How does an antibody hold a surface that is oily in the middle and charged at the edges? The site on vacuolar proton pump subunit F from Nosema bombycis poses that problem. A helix carries acids at one end and an arginine at the other, while its hydrophobic residues form a patch with a nearby strand and loops.

The target sequence is MPNKTQIGIIGDEDTLNGFMIAGIPHGPNLVQVSPSTHEDDLKTIFSTLVRMKGLSILLVSDFVSKKIKEEIEKHNSKELPFVFVIPSRNEGQKDEE

The starting antibody Fv is VH: QVQLQESGPGLVAPSQSLSITCTVSGFSLTDYNVNWVRQPPGKGLEWLGMITDDGSTSYNSALKSRLSISKDNSKSQVFLKMNSLHTDDTARYYCARSEDAHFAYWGQGTTLTVSS VL: DIVLTQSPASLSASVGETVTITCRASGNINFLFAWYQQKQGKSPQLLVYSATDLADGVPSRFSGSGSGTQYSLKINSLQPEDFGSYYCQHLINRIFTFGGGTKLEIK

Predicted complex (target, then binder):
């Protein structure tokens, strides 16, 4: 097996910034998307990342996973990377000004 | 082993229609997307459109009203049709297989001249 | 629609120099970005995909970088065979877009 130490992420800016602060290096493995990102782009980003060498884990924000559920299910646990869905940060937060 | 080859009419008069065929080998059209790209003499590359493995299409927005892409999976052929030709449509026309978001395999191209 | 502005349009450099070609998007884009080399009279050839990955057989003197709205192709230690045209390309919303090209001339 090649050395598999990288984590990939598909998520919003706040999510990616949190992981970069925690020490995950910036690179093509960290892909910023938004709720307005077209479903076909999300599918292409996902397929590109699951084929990326050196990726053992791919984290997908909840709002993304809802749009590409079939693609994730087709990939699930048959080969690296292992794909996990992470919660969307934005729900429940309320600005008090 | 992967090969794409374009064939077309070479010379066409203005206002006529273009039909170019891309014949592929070494892969199945049910597994990969195929794209059309053109290049006018001395100018840059212009993407024209794509047909996906499942048969859906997308087109360059500026040319969309004049373009149609179709395919025959059993014959390993992709077809580009362009209506209402202008002299500005003079170019070399390529077909290319896309991997996810890039073109690793290109045909040699076929030249179309639009001239009266 | 996203427009890719590629610069410079033309560039002259000597063998052994390092050159950088840039491509700037009119809006924020993702890493689905590629670079191509085209020799006179030939089909384009893929150099870099996914912004930073070298295609098979491409010399390590080529490298891609960038994020957001700006992407670059760097050629270290320029060789005579590097003469030709270079194009950037991006995919968004099922639309592929090419940059306008850079003609690289070897002095």
């Amino acid at each position: 097996m090649p050395n598999k130490t990288q984590i990939g992420i598909i998520g919003d800016e706040d999510t990616l910034n949190g992981f970069m602060i925690a020490g995950i290096p910036h690179g093509p493995n960290l892909v910023q998307v938004s709720p307005s990102t077209h479903e076909d782009d999300l599918k292409t980003i996902f397929s590109t990342l699951v084929r990326m060498k050196g990726l053992s884990i791919l984290l997908v924000s909840d709002f993304v996973s809802k749009k590409i559920k079939e693609e994730i299910e087709k990939h699930n646990s048959k080969e690296l990377p292992f794909v996990f869905v992470i919660p969307s940060r934005n729900e429940g937060q309320k600005d008090e000004e | 082993q992967v090969q794409l080859q374009e064939s077309g009419p070479g010379l066409v008069a203005p206002s006529q229609s273009l039909s170019i065929t891309c014949t592929v080998s070494g892969f199945s059209l049910t597994d990969y997307n195929v794209n059309w790209v053109r290049q006018p003499p001395g100018k840059g590359l212009e993407w024209l459109g794509m047909i996906t493995d499942d048969g859906s299409t997308s087109y360059n927005s500026a040319l969309k009203s004049r373009l149609s892409i179709s395919k025959d999976n059993s014959k390993s052929q992709v077809f580009l049709k362009m209506n209402s030709l202008h002299t500005d449509d003079t170019a070399r026309y390529y077909c290319a297989r896309s991997e996810d978001a890039h073109f690793a395999y290109w045909g040699q191209g076929t030249t179309l001249t639009v001239s009266s | 629609d996203i427009v890719l502005t590629q610069s410079p349009a033309s560039l002259s450099a000597s063998v052994g120099e390092t050159v950088t070609i840039t491509c700037r998007a009119s809006g924020n884009i993702n890493f689905l970005f590629a670079w191509y080399q085209q020799k006179q009279g030939k089909s384009p050839q893929l150099l870099v995909y996914s912004a930073t990955d070298l295609a098979d057989g491409v010399p390590s003197r080529f490298s891609g970088s960038g994020s957001g709205t700006q992407y670059s192709l760097k050629i270290n230690s320029l060789q005579p065979e590097d003469f030709g045209s270079y194009y950037c390309q991006h995919l968004i919303n099922r639309i592929f877009t090419f940059g306008g090209g850079t003609k690289l001339e070897i002095k």

Every structure here is a model, and every effect on binding is a computed judgment of that model, with nothing measured. Antibody residues carry HC or LC for the heavy or light chain, numbered sequentially along each, and residues without a chain label belong to the target.

At the start, HC D100 in CDR-H3 forms a hydrogen bond with S47 and a salt bridge with R51. In CDR-L1, LC F31 lies against P28, V31, T48, L49 and M52, and LC L32 against T44, I45 and T48. From CDR-L3, LC L91 touches T44, LC N93 makes a backbone hydrogen bond with D41, and LC R94 pairs with D40. Each design is compared with the incumbent, the best so far.

How does HC D100W alter the interaction with the target? It is predicted to diminish it, and the starting design stays. The aspartate engages both S47 and R51, whereas with tryptophan the model finds no reliable binding arrangement. A bulky, neutral ring cannot make the salt bridge, which probably contributes to the loss.

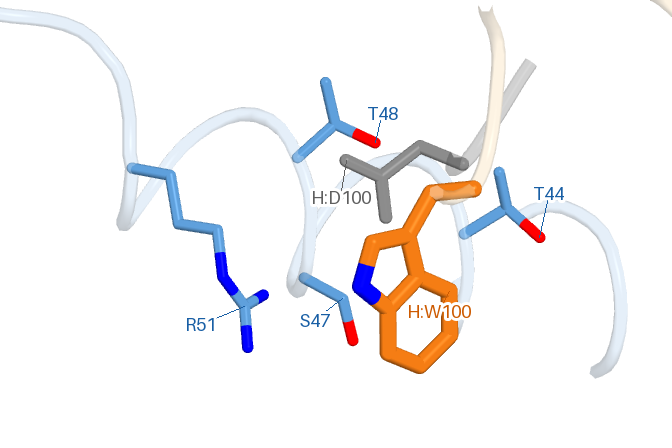
HC D100W is shown near T44, S47, T48 and R51, with the old side chain gray, the new one orange and target residues blue. These views use one predicted model apiece and draw its polar contacts as dashes; the discussion ignores those that don't recur across predictions.

Is binding better after LC F31Y, or not? It is predicted to be worse, so the mutation is dropped. Phenylalanine covers the patch around P28, V31 and L49, but tyrosine leaves the complex uncertain. Its added hydroxyl needs room and a polar partner, and this patch may offer neither.

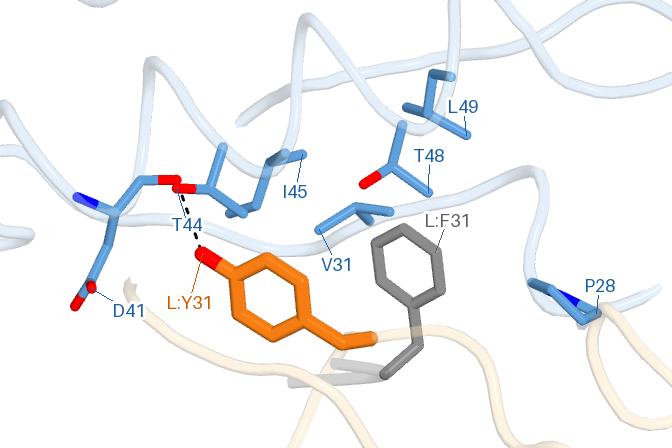
LC F31Y is shown with P28, V31, I45, T48 and L49.

How would you rate LC N30L, in CDR-L1? Most likely neutral for predicted binding, and the incumbent stands. Asparagine only brushes V31 and I45, while leucine rests against D41 and I45. Elsewhere HC D100 packs against R51 and LC L54 gains a backbone hydrogen bond with K53, but LC R94 loses its salt bridge to D40. The gains and the loss may cancel.

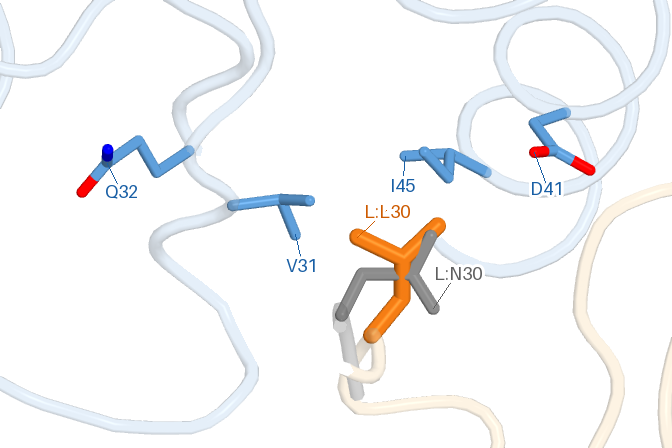
LC N30L is shown with V31, Q32, D41 and I45.

What do LC F31L, LC I92R and LC R94K together do to the interaction? They enhance it in the prediction, and all three enter the new incumbent. LC L31 gives up M52 and picks up I45, keeping P28, V31, T48 and L49. In CDR-L3, LC R92 grazes D41 just as isoleucine does, and LC K94 preserves the packing and salt bridge with D40. A branched side chain may suit the patch better than a flat ring, but this design cannot apportion the credit.

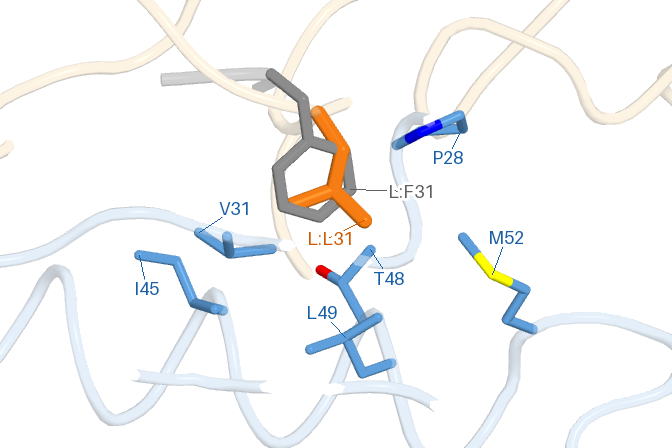
LC F31L is shown with P28, V31, I45, T48, L49 and M52.

Does LC A51V, in CDR-L2, make binding better? Yes, it is predicted to, and this becomes the incumbent. Alanine scarcely reaches P28, whereas valine packs against it, and HC D100 also settles against R51. The two extra methyl groups plausibly fill a small gap beside the nonpolar proline ring.

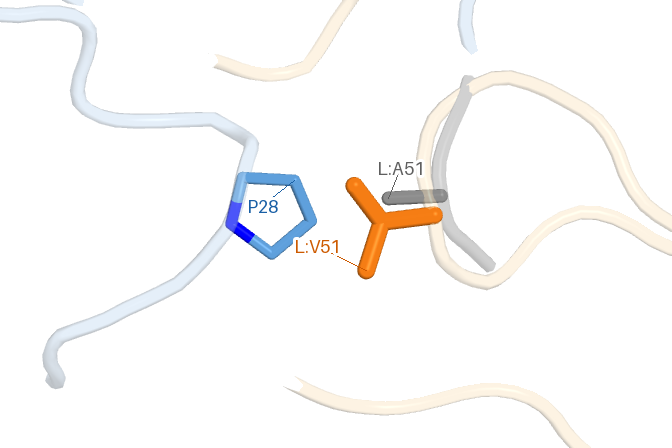
LC A51V is shown with P28.

What is your verdict on LC N93H, in CDR-L3? Most likely beneficial to modelled binding, so it is carried forward. In the incumbent, asparagine already lies against H38 and makes the backbone hydrogen bond with D41. Histidine keeps both and adds a hydrogen bond to D40, while LC K94 gains a backbone hydrogen bond with that same acid. The imidazole seems to suit this end of the helix because it can pack and hydrogen-bond at once.

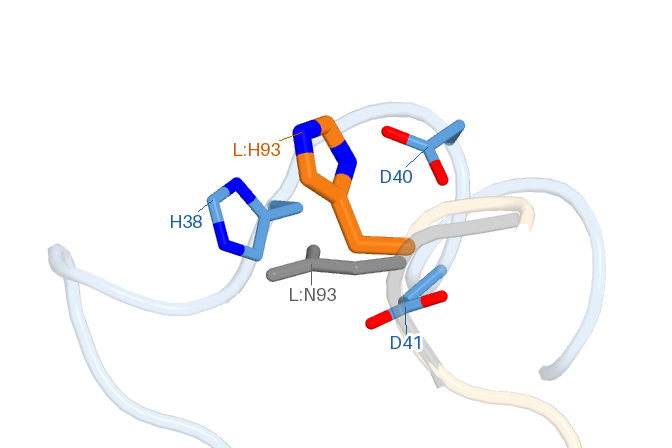
LC N93H is shown with H38, D40 and D41.

How does LC L31Y change the interaction? The computed interaction is greatly diminished, and leucine stays. Tyrosine keeps V31, I45, T48 and L49 but loses P28. Farther off, HC D100 no longer packs against S47 or R51, and LC K94 loses its backbone hydrogen bond with D40. With both ends of the helix affected, the ring may be shifting how the whole antibody sits.

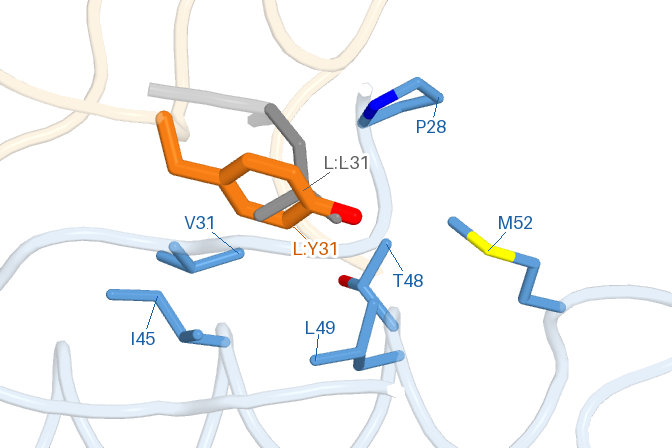
LC L31Y is shown with P28, V31, I45, T48, L49 and M52.

Is binding any better with LC D53E, in CDR-L2? It is predicted to be about the same, so the incumbent remains. Either acid only skims M52. An extra methylene preserves the charge and finds no new partner, which is probably why it matters so little.

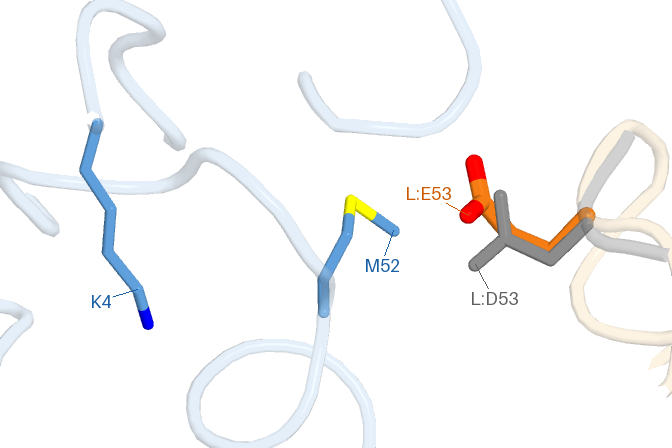
LC D53E is shown with K4 and M52.

How would you judge HC D100K, LC S50D and LC D53L as a set? Most likely very harmful to predicted binding, and none is kept. HC K100 loses the bonds to S47 and R51 and puts a positive charge beside the arginine. In CDR-L2, LC D50 remains in faint contact with P28 and T48, and LC L53 drifts off M52. LC H93 gains packing on D40, but LC L31 loses P28. Charge repulsion is the obvious suspect, although it is not tested alone.

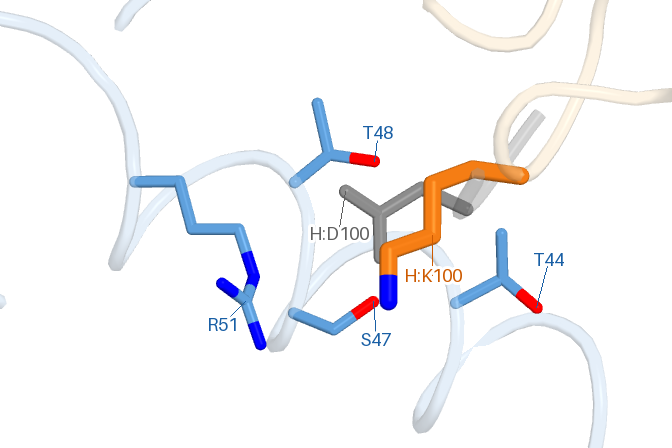
HC D100K is shown with T44, S47, T48 and R51.

What happens to the interaction with LC D53L, LC L91Y and LC K94L? It is predicted to weaken greatly, and the incumbent holds. LC L53 still just grazes M52, and LC Y91 packs against T44, which leucine by now hardly reaches. LC L94 touches D40 but lacks the backbone hydrogen bond and the complementary charge. LC L31 also loses P28 and I45, and HC D100 its packing on R51. A greasy residue beside an acid could be responsible, as could a larger ring displacing its neighbours.

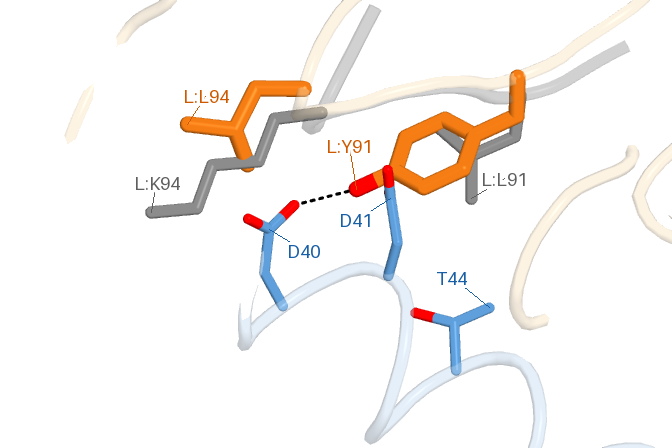
LC K94L and LC L91Y are shown with D40, D41 and T44.

Do HC D100E, LC L31T and LC Y49R improve binding, or not? They are predicted to worsen it and are set aside. HC E100 keeps the hydrogen bond to S47 and the salt bridge to R51, and packs against T44, S47 and T48. LC T31, however, retains only V31, and the framework residue LC R49 loses tyrosine's faint contact with K53. LC L32 gains D41 and LC H93 packs on D40, while LC K94 loses its backbone hydrogen bond. The uncovered hydrophobic patch is a likely cause, and glutamate's own effect remains unknown.

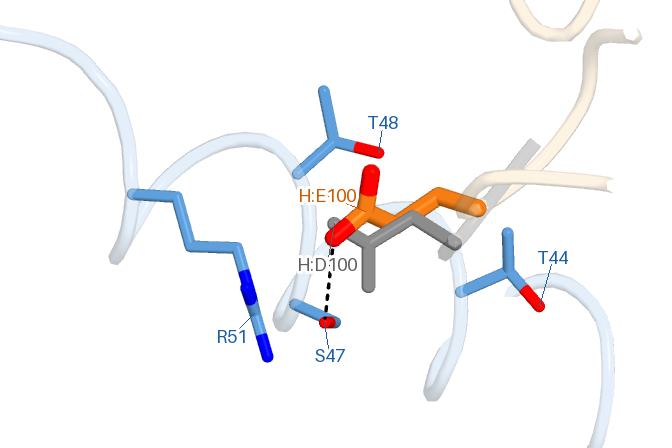
HC D100E is shown with T44, S47, T48 and R51.

Where would you place LC N30Q? Most likely neutral in its computed effect on binding, so asparagine stays. The longer amide turns light contact with V31 and I45 into packing against V31, but LC K94 loses its backbone hydrogen bond with D40. As with leucine here, a local gain comes with a loss elsewhere.

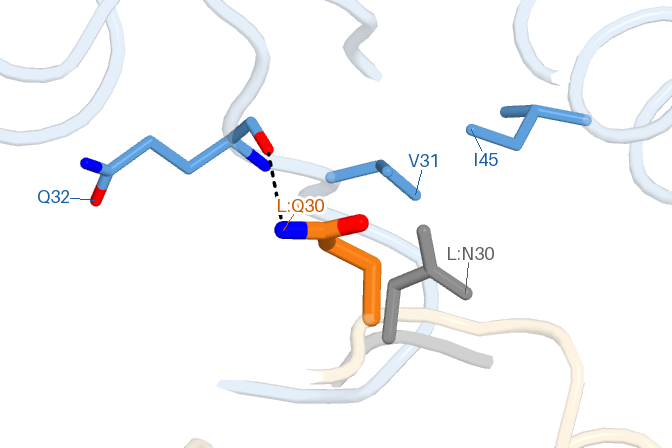
LC N30Q is shown with V31, Q32 and I45.

How do HC A101T, LC Y49F and LC R92G affect the interaction? They diminish it greatly in the model, and none is adopted. In CDR-H3, HC T101 stays marginal at T44, as does LC G92 at D41, and LC F49 loses a slight contact with K53. These local changes explain little. Although LC L32 gains D41, HC D100 loses its hydrogen bond to S47 and its packing on S47 and R51. A branched neighbour or a flexible glycine might disturb the loops, but the cause is unresolved.

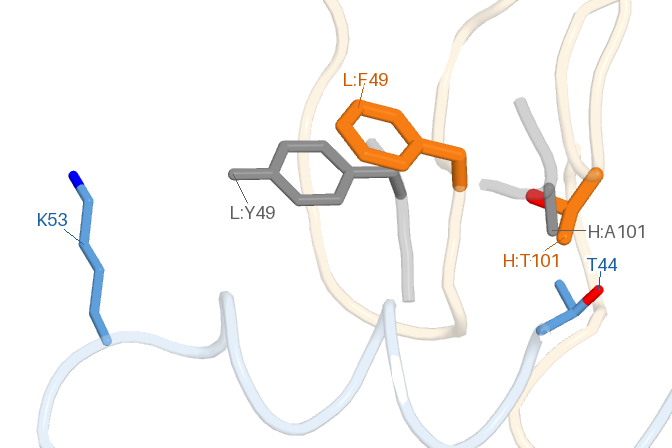
HC A101T and LC Y49F are shown with T44 and K53.

Is binding better with LC L32F, LC L54W and LC K94N? No, it is predicted to be far worse, and the incumbent is unchanged. Beforehand, LC L32 sits against T44, I45 and T48, LC L54 in CDR-L2 grazes K53, and LC K94 holds D40. Afterwards there is no trustworthy arrangement from which to read contacts. Crowding against the helix and the loss of a positive charge are both plausible reasons.

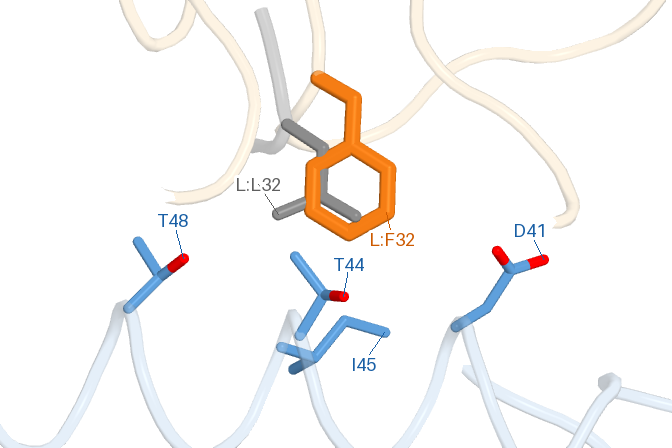
LC L32F is shown with D41, T44, I45 and T48.

How do you rate LC L54I? Most likely neutral for predicted binding, so leucine remains. Isoleucine turns a glancing contact with K53 into a backbone hydrogen bond. Such a bond at the rim may be worth little, since water can satisfy the same groups.

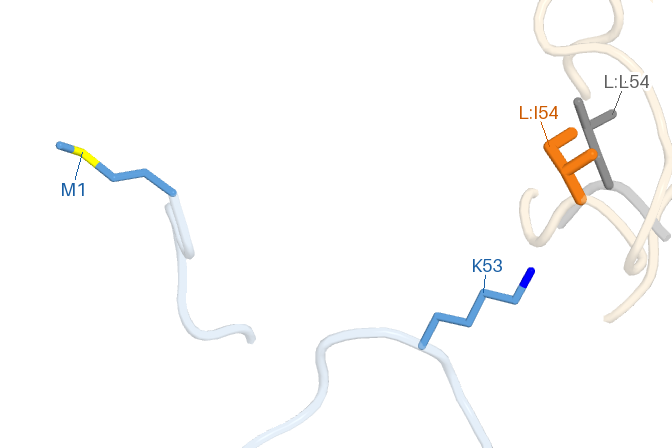
LC L54I is shown with M1 and K53.

How does LC L31F alter the interaction? It is predicted to diminish it greatly, and the incumbent keeps leucine. Like tyrosine, phenylalanine holds V31, I45, T48 and L49 but loses P28. HC D100 loses its packing on R51, and LC K94 its backbone hydrogen bond with D40. No hydroxyl is present, so the ring itself seems to fit poorly in this background. That supports a role for LC F31L in the earlier triple mutation.

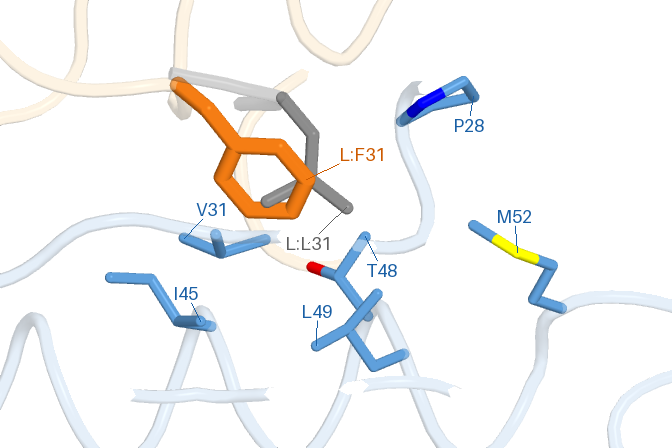
LC L31F is shown with P28, V31, I45, T48, L49 and M52.

The best design overall carries LC F31L, LC A51V, LC I92R, LC N93H and LC R94K. It is predicted to bind far better than the start, with a confidently modelled interface.

Its sequence is VH: QVQLQESGPGLVAPSQSLSITCTVSGFSLTDYNVNWVRQPPGKGLEWLGMITDDGSTSYNSALKSRLSISKDNSKSQVFLKMNSLHTDDTARYYCARSEDAHFAYWGQGTTLTVSS VL: DIVLTQSPASLSASVGETVTITCRASGNINLLFAWYQQKQGKSPQLLVYSVTDLADGVPSRFSGSGSGTQYSLKINSLQPEDFGSYYCQHLRHKIFTFGGGTKLEIK

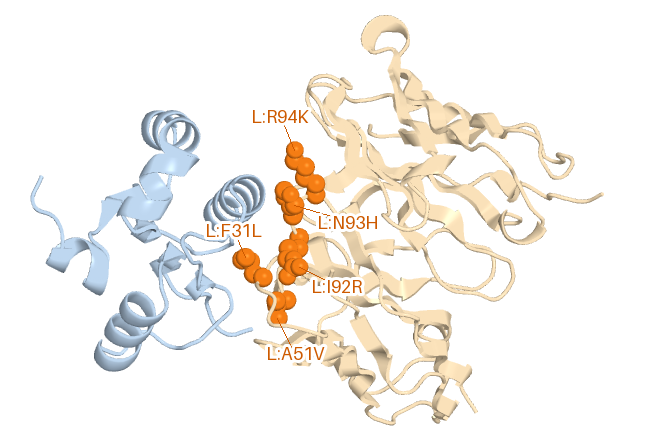
The final complex is shown with the target pale blue, the antibody pale orange and side chains that differ from the start as orange spheres.

So what does this target want? Over the hydrophobic patch, the predictions favor aliphatic side chains of moderate size: LC L31 across P28, V31, I45, T48 and L49, and LC V51 against P28. LC L32 covers T44, I45 and T48 beside them, though it is never varied alone. At one end of the helix they favor an acid, HC D100, facing S47 and R51. At the other they favor LC H93, which packs on H38 and bonds to D40 and D41, with LC K94 beside D40.

They disfavor aromatic rings at LC 31 and tryptophan at HC 100. With less certainty, since these come only in combinations, they also warn against a positive charge at HC 100, a small polar residue at LC 31 and an uncharged one at LC 94. The single changes tried at LC 30, LC 53 and LC 54 make little predicted difference, so an added contact at the rim deserves less attention than a close fit in the middle that leaves both charged ends engaged.